# Mutating a minibinder against thioredoxin

The target is thioredoxin.

Target sequence: MVLAITDQTFEEEVLKSTQPVLVDLWAPWCGPCRMVGPIIESLSEKNKGKFKFCKLNVDENQRIASSYNIMSIPTLMFFKDSKVVDMVVGAVPEEALQQKIDSLLS

Starting binder: QYSEEQYIDAIGEQIERLFFQYLRLKKQPGGDKELEKELAEKIEQAKKYIADFDENKVDDIIELLKKSEELLKKVKASQ

This is the structural model for those sequences.
């Protein structure tokens, strides 16, 4: 299950999370972003209870994208202990993302 | 010539460029605020074209994006 977050809920849902978090940065006008959504949903089921999955619409929530100097989407941000620990720019295969998830759980 | 999906994807790429460049310019002090406002309005108009895509308006969209890129250059120069 992927949680839709906003600029206002980001601190509570991502920075204060006790689990590592993947944040999918997307927008309605982004073609490649539509391919990433199903991948993140699949990963959320496979890693349920171990890893938190969020999505942020940067078109409607511009503060987080601006503060992290995001210049393209899709961008996947990985958070652990209130810090960005990895970032993936562009659409990538599910297996590549699962490997990053596994490394952060170890 | 081009499919609907190809037009939508190309337009989306241009909107992305304008959107993030605008966000970066908006963070900078100074500059011509009226030009920035005009650029923001054109970006919003382009987003509406993607939301309600009409193949018969593709030439209008292309012209809008071209003028938006020209305006982006003027905003950068005003800083």
């Amino acid at each position: 299950m992927v949680l839709a977050i906003t600029d206002q809920t980001f601190e509570e849902e991502v920075l204060k999370s006790t689990q590592p978090v993947l944040v999918d940065l997307w927008a309605p006008w982004c073609g490649p972003c539509r391919m990433v959504g199903p991948i993140i949903e699949s990963l959320s089921e496979k890693n349920k209870g171990k890893f938190k999955f969020c999505k942020l619409n940067v078109d409607e929530n511009q503060r987080i994208a601006s503060s992290y100097n995001i210049m393209s989407i899709p961008t996947l941000m990985f958070f652990k202990d209130s810090k960005v620990v990895d970032m993936v720019v562009g659409a990538v295969p599910e297996e590549a993302l699962q490997q990053k998830i596994d490394s952060l759980l170890s | 010539q081009y499919s609907e999906e190809q037009y939508i994807d190309a337009i989306g790429e241009q909107i992305e460029r304008l959107f993030f460049q605008y966000l970066r310019l908006k963070k900078q002090p100074g500059g011509d605020k009226e030009l920035e406002k005009e650029l923001a309005e054109k970006i919003e108009q382009a987003k509406k074209y993607i939301a309600d895509f009409d193949e018969n308006k593709v030439d209008d969209i292309i012209e809008l994006l071209k003028k938006s890129e020209e305006l982006l250059k003027k905003v950068k120069a005003s800083q």

All structures and binding effects described here come from computation, and only experiments could confirm them.

## Round 1: K47R

K47R, in the binder's second helix, gives a better predicted binder than the starting design. The lysine rests against target W29 and forms a salt bridge with target D59; the arginine keeps the bridge but leaves W29. Its guanidinium group may pair more favorably with the carboxylate, although the contacts alone do not explain the gain. This variant becomes the template, the design on which further mutations are made.

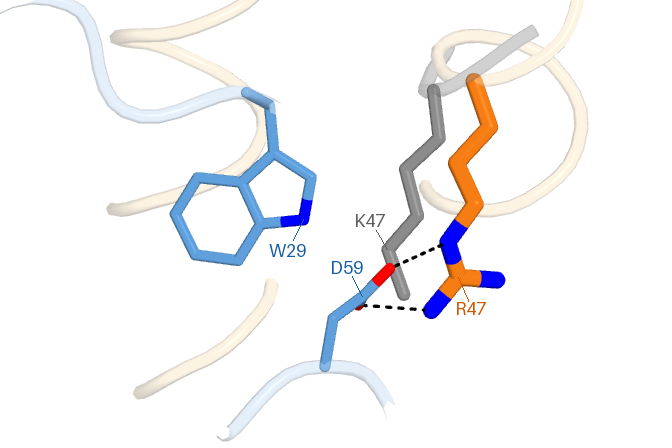
K47R beside target W29 and D59, with the old side chain in gray, the new one in orange and target residues in blue. These views use one predicted model apiece and draw its polar contacts as dashes; the description keeps to bonds found in a majority of the models.

## Round 2: E16S, F19V, F20W, K26L

Together, E16S, F19V, F20W and K26L are expected to reduce affinity sharply, and no reliable bound structure emerges. All sit in the first helix. In the template, E16 touches target W29 and S72 and hydrogen-bonds to the I73 backbone, while K26 hydrogen-bonds to target Q62. F19 lies against target W29, V58, D59 and Q62, and F20 covers the target loop from I70 to I73. Shrinking one aromatic side chain while enlarging its neighbor could spoil the fit, but no single mutation can be blamed.

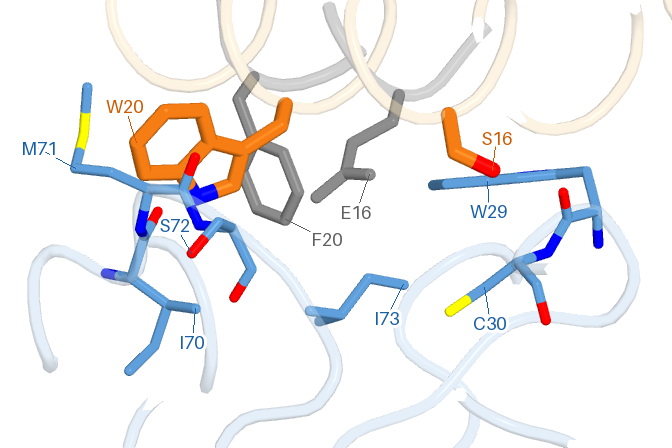
F20W and E16S, laid onto the template's pose, near target W29, C30 and I70 to I73.

## Round 3: E36I

E36I leaves predicted affinity essentially unchanged. Neither glutamate nor isoleucine at this second-helix position makes lasting contact with thioredoxin, which probably explains why losing the charge matters so little. The template keeps E36.

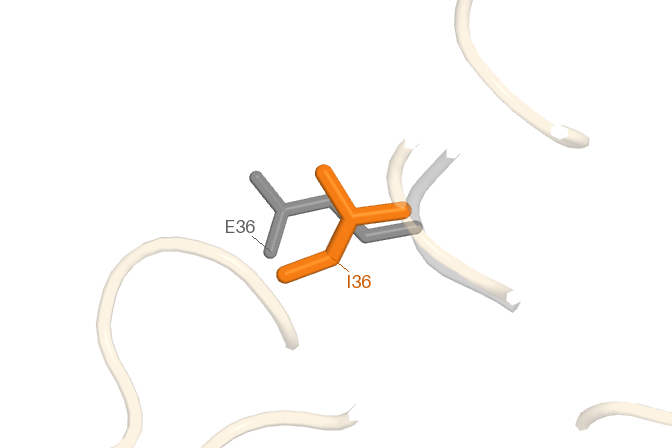
E36I, with no target residue close enough to be drawn.

## Round 4: G12A, E16D, Y22I, R47K

The variant carrying G12A, E16D, Y22I and R47K is a much poorer predicted binder. Locally, little changes: A12 grazes target W29 as glycine does, D16 keeps the glutamate's contacts, and K47 bridges to target D59 while returning to W29. I22 loses the tyrosine's faint touch on target Q62.

Elsewhere, binder K26 loses its hydrogen bond to Q62, and binder E44 comes close to D59, putting like charges together. These indirect changes may contribute to the drop, but they cannot be traced to one mutation.

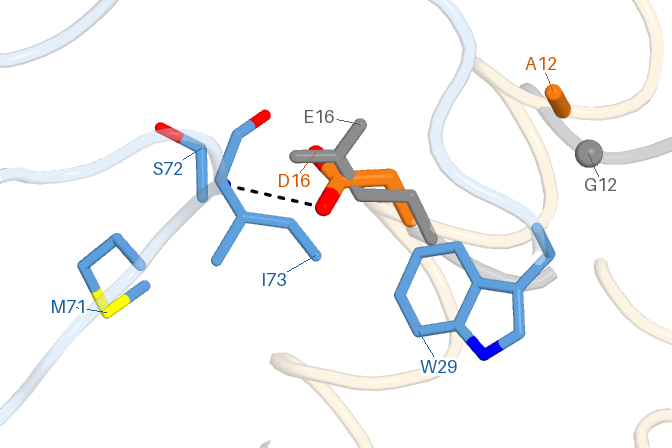
E16D and G12A near target W29, M71, S72 and I73.

## Round 5: F19E

F19E alone is expected to weaken binding greatly, and the complex can no longer be modelled with confidence. The phenyl ring lies against target W29, V58, D59 and Q62. Glutamate removes that broad nonpolar surface and would bring a negative charge near D59, both plausible reasons for the loss.

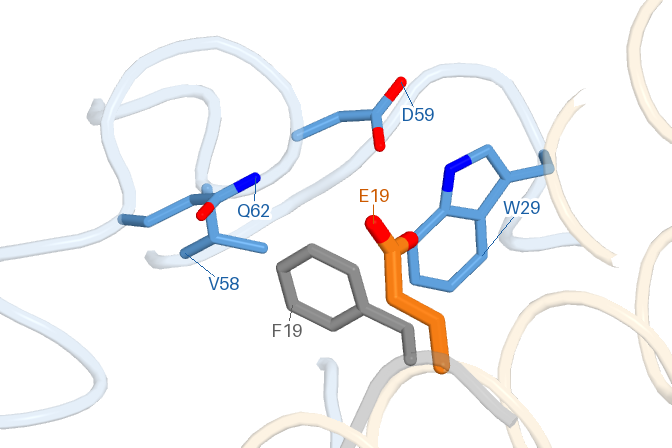
F19E, laid onto the template's pose, among target W29, V58, D59 and Q62.

## Round 6: E16S

With E16S, predicted affinity stays about level. Serine still touches target W29, but gives up the glutamate's contact with target S72 and its hydrogen bond to the I73 backbone. That bond seems to be worth little overall, perhaps because a charged group pays to shed water before forming it. The template stays as it is.

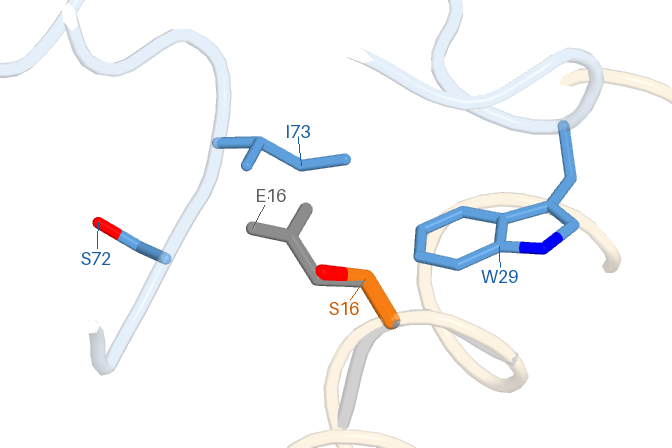
E16S beside target W29, S72 and I73.

## Round 7: G12I

G12I makes a far poorer predicted binder, with no dependable placement on the target. G12, in the first helix, only brushes target W29, yet having no side chain may be what lets the helix approach that tryptophan. A bulky, branched isoleucine probably does not fit in the gap.

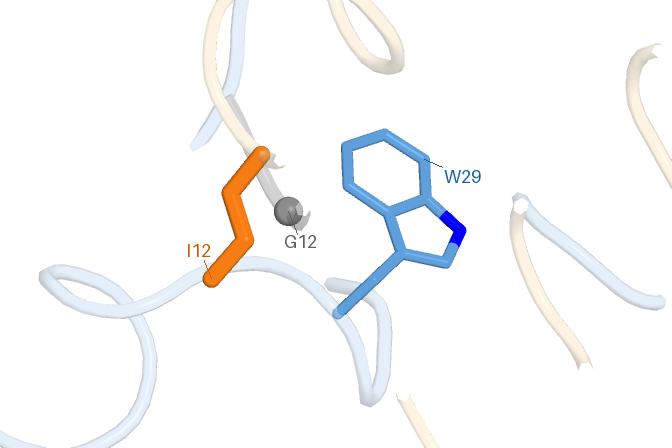
G12I next to target W29.

## Round 8: K74A

K74A has no appreciable effect on predicted binding. The position lies in the binder's third helix, and neither lysine nor alanine engages the target there. The mutation is not carried forward.

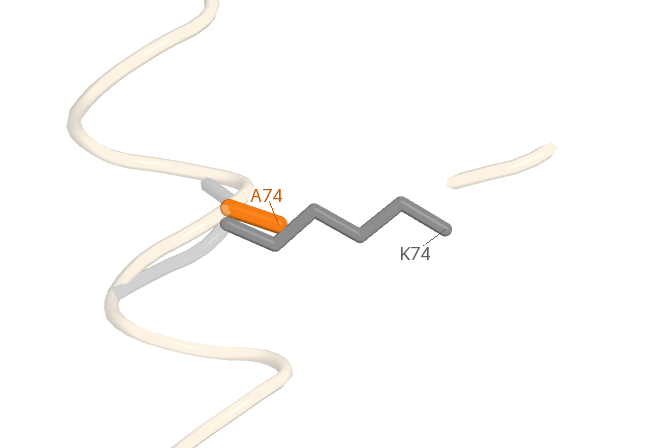
K74A, with no target residue within drawing range.

## Round 9: A10M, E16S, K26R, R47K

The combination of A10M, E16S, K26R and R47K is expected to enhance affinity. Position 10 stays clear of the target before and after. S16 again retains only the contact with target W29, R26 takes over the lysine's hydrogen bond to target Q62, and K47 preserves the salt bridge to target D59.

The mutated residues gain no new partner, so their contacts leave the improvement unexplained. E16S was neutral alone, and R47K reverses an earlier gain, which suggests that the preferred side chain at 47 may depend on its surroundings. The whole set enters the template.

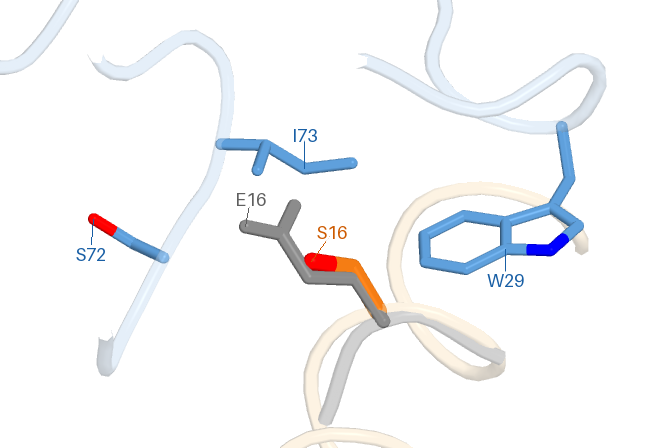
E16S, one of this round's mutations, with target W29, S72 and I73.

## Round 10: D9W, I15W, S16V, K47T

Introducing D9W, I15W, S16V and K47T yields a much poorer predicted binder whose position on the target is uncertain. In the template, D9 forms a salt bridge with target R34 and K47 another with target D59, while I15 and S16 sit against target W29. The mutations remove both charged partners and add bulk beside the tryptophan. Either could be harmful, and this round cannot separate them.

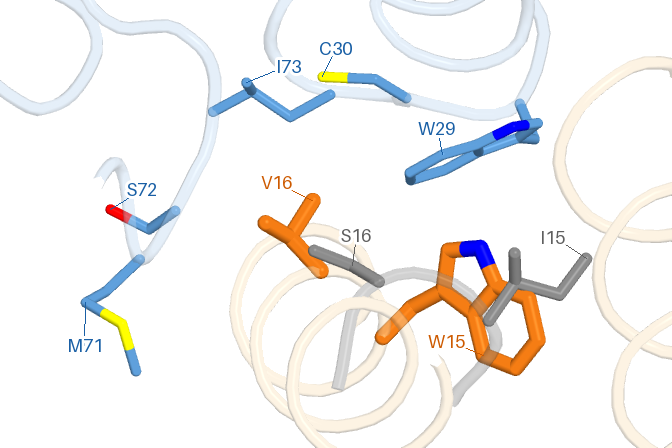
S16V and I15W near target W29, C30, M71, S72 and I73.

## Round 11: F19V, Y22F, L23K, K47R

Predicted affinity falls steeply with F19V, Y22F, L23K and K47R, and no trustworthy complex is obtained. Valine is too short to cover the target surface under F19, and lysine puts a charge where L23 leans on target Q62. These are likelier causes than the conservative changes at Y22, which hardly reaches Q62, and at 47, where arginine has already paired with target D59. None is isolated here.

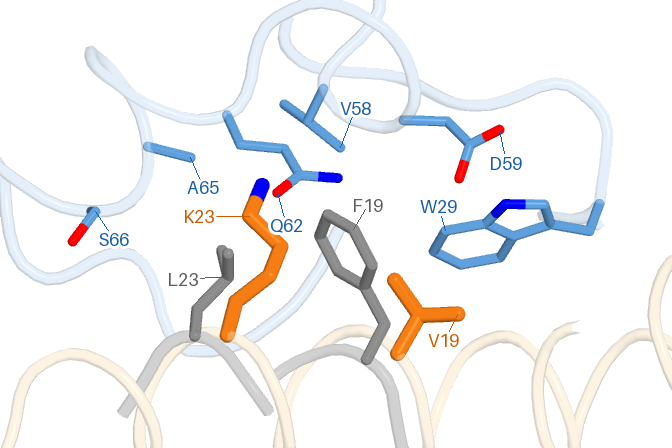
F19V and L23K, laid onto the template's pose, near target W29, V58, D59, Q62, A65 and S66.

## Round 12: F19H

F19H is a poorer predicted binder than the template. Histidine stays against target W29 and Q62 and adds a hydrogen bond to the backbone of target V58, but loses the phenylalanine's packing with V58 and D59. A flat ring seems able to hold the site, though the new bond apparently cannot make up for a smaller, more polar surface.

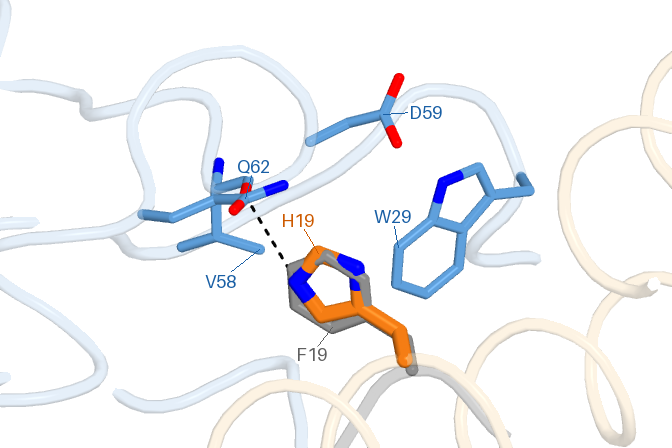
F19H among target W29, V58, D59 and Q62.

## Round 13: L18M, Y22L, D32S, K37R

L18M, Y22L, D32S and K37R together give a predicted binder on a par with the template. Position 18 in the first helix, 32 in a loop and 37 in the second helix have no persistent target contact with either side chain. Y22L removes only a marginal contact with target Q62. None of these is kept.

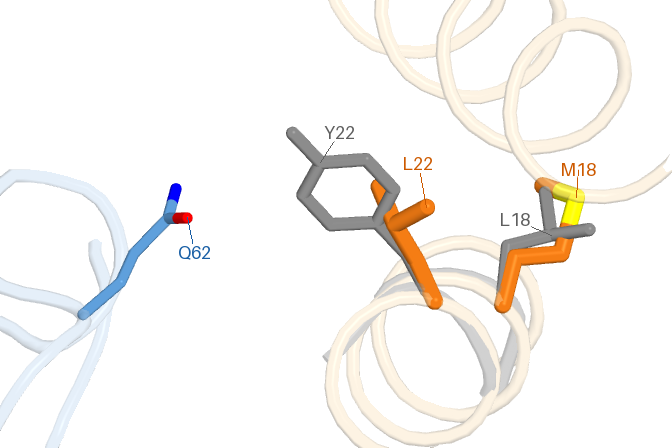
Y22L and L18M, with target Q62.

## Round 14: F19S, F20I, K27H, K47N

A large loss of affinity is expected from F19S, F20I, K27H and K47N, which leave no credible binding mode. Both phenyl rings are gone, including the one covering target I70 to I73. Histidine may be too short to reproduce the hydrogen bonds from K27 to target N69 and the S66 backbone, and neutral asparagine cannot form a salt bridge with target D59. The share of each mutation is unknown.

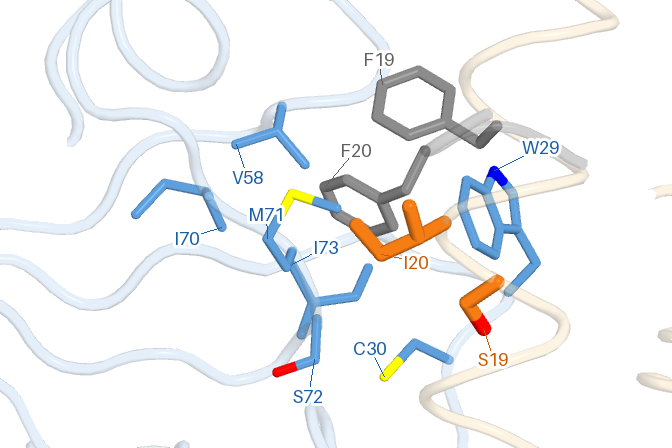
F20I and F19S near target W29, C30, V58 and I70 to I73.

## Round 15: F19W

F19W is expected to reduce affinity substantially. Tryptophan touches the same target residues as phenylalanine, namely W29, V58, D59 and Q62, so the identity of its partners does not account for the result. The larger indole may fit the space less comfortably. Together with F19H, this suggests that the site needs a particular size and shape as well as an aromatic ring.

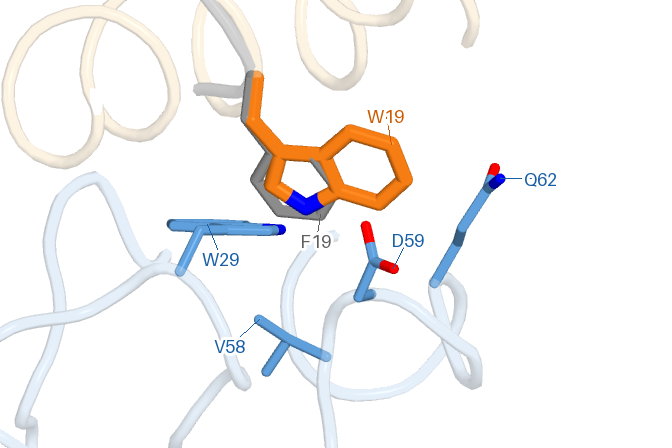
F19W against target W29, V58, D59 and Q62.

## Round 16: Y22L

On its own, Y22L is neither a better nor a poorer predicted binder. Leucine loses the tyrosine's glancing contact with target Q62, which therefore appears dispensable, in agreement with round 13. The template retains Y22.

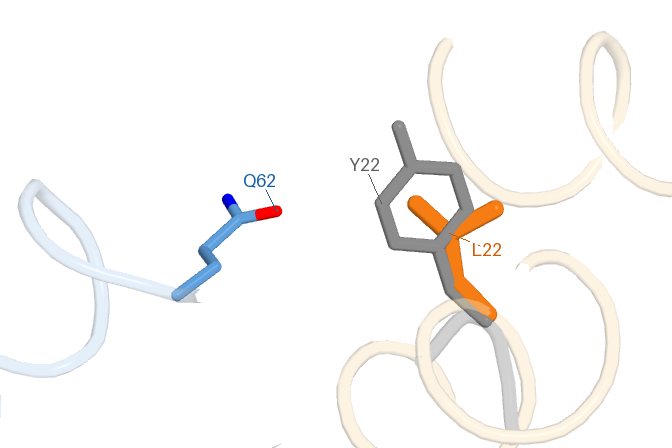
Y22L near target Q62.

## Round 17: F19R

F19R produces a far poorer predicted binder, without a well-defined complex. Arginine could in principle pair with target D59, but binder K47 already does so, and a flexible, charged side chain is a poor substitute for a ring against target W29 and V58. With both charges now disfavored at 19, nonpolar fit looks like the main requirement.

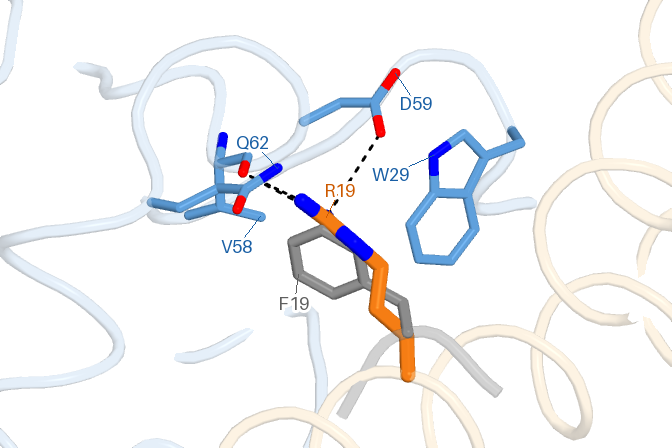
F19R among target W29, V58, D59 and Q62.

## Round 18: E36I, Q45E, L64F, E69D

Expected affinity holds steady with E36I, Q45E, L64F and E69D. Binder positions 36 and 45 lie in the second helix, and 64 and 69 in the third. None holds a contact with thioredoxin before or after mutation, consistent with the neutral result. The template is unchanged.

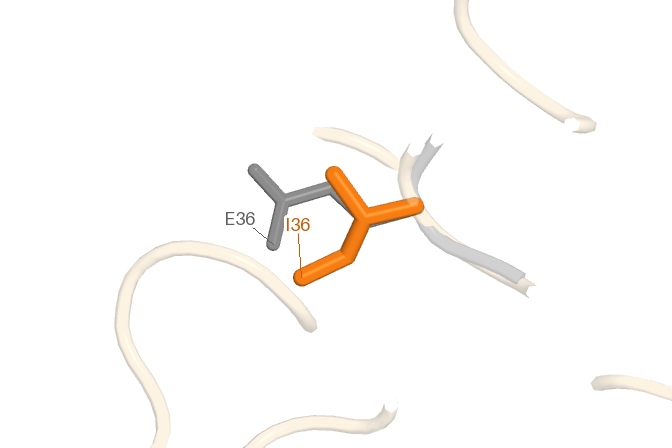
E36I from this round's set, with no target residue near enough to show.

## Round 19: D9Y, F19V, R26A, K47Q

D9Y, F19V, R26A and K47Q are expected to lower affinity severely, and the binder cannot be placed reliably. They remove the charges that pair with target R34 and D59, the side chain that hydrogen-bonds to target Q62, and the ring at 19. The single mutations at 19 make F19V a suspect, but the polar losses may matter too.

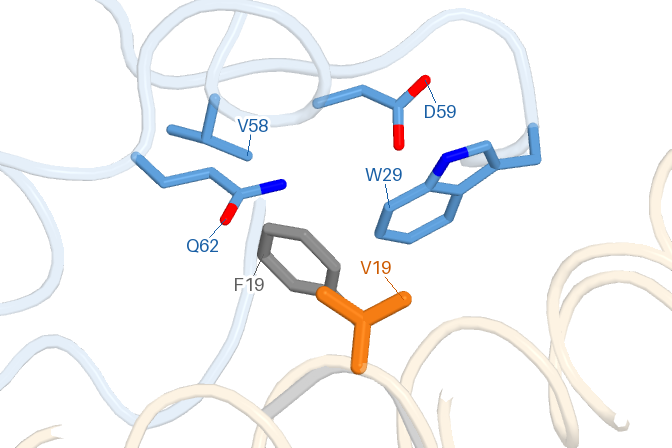
F19V, laid onto the template's pose, among target W29, V58, D59 and Q62.

## The best design and what thioredoxin wants

The best design is the round 9 template, a far better predicted binder than the start, with a confidently modelled interface. It carries A10M, E16S and K26R, with position 47 back to lysine.

Final binder: QYSEEQYIDMIGEQISRLFFQYLRLRKQPGGDKELEKELAEKIEQAKKYIADFDENKVDDIIELLKKSEELLKKVKASQ

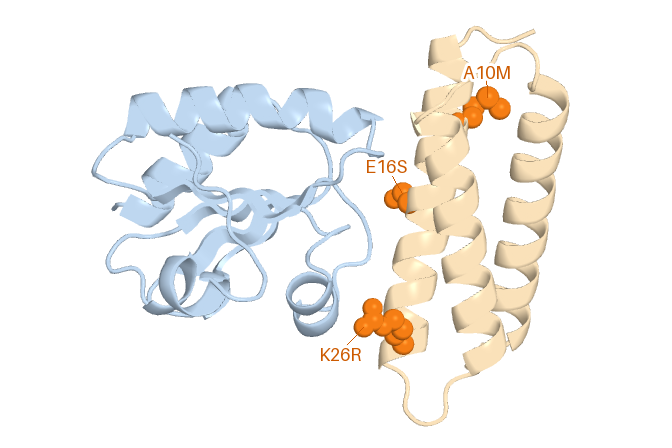
The final complex, with the target in pale blue, the binder in pale orange and side chains that differ from the start as orange spheres.

The predictions favor an interface carried by the binder's first helix. The clearest requirement is phenylalanine at 19, against target W29, V58, D59 and Q62: charged residues, histidine and tryptophan all fare worse. F20 over the target's I70 to I73 loop, I15 on target W29 and L23 on target Q62 supply further nonpolar packing, though they are only ever changed in combination. Near W29, glycine suits binder position 12, and serine is sufficient at 16.

Around this core, the favored designs keep complementary polar groups: D9 for target R34, lysine or arginine at 47 for target D59, either of those at 26 for target Q62, and K27 for target N69 and the S66 backbone. Their individual worth is less certain. The predictions argue against bulk at 12, replacing F19 and, more tentatively, bringing acidic side chains near target D59. Y22L and the remote mutations tested apart from interface changes offer no expected gain.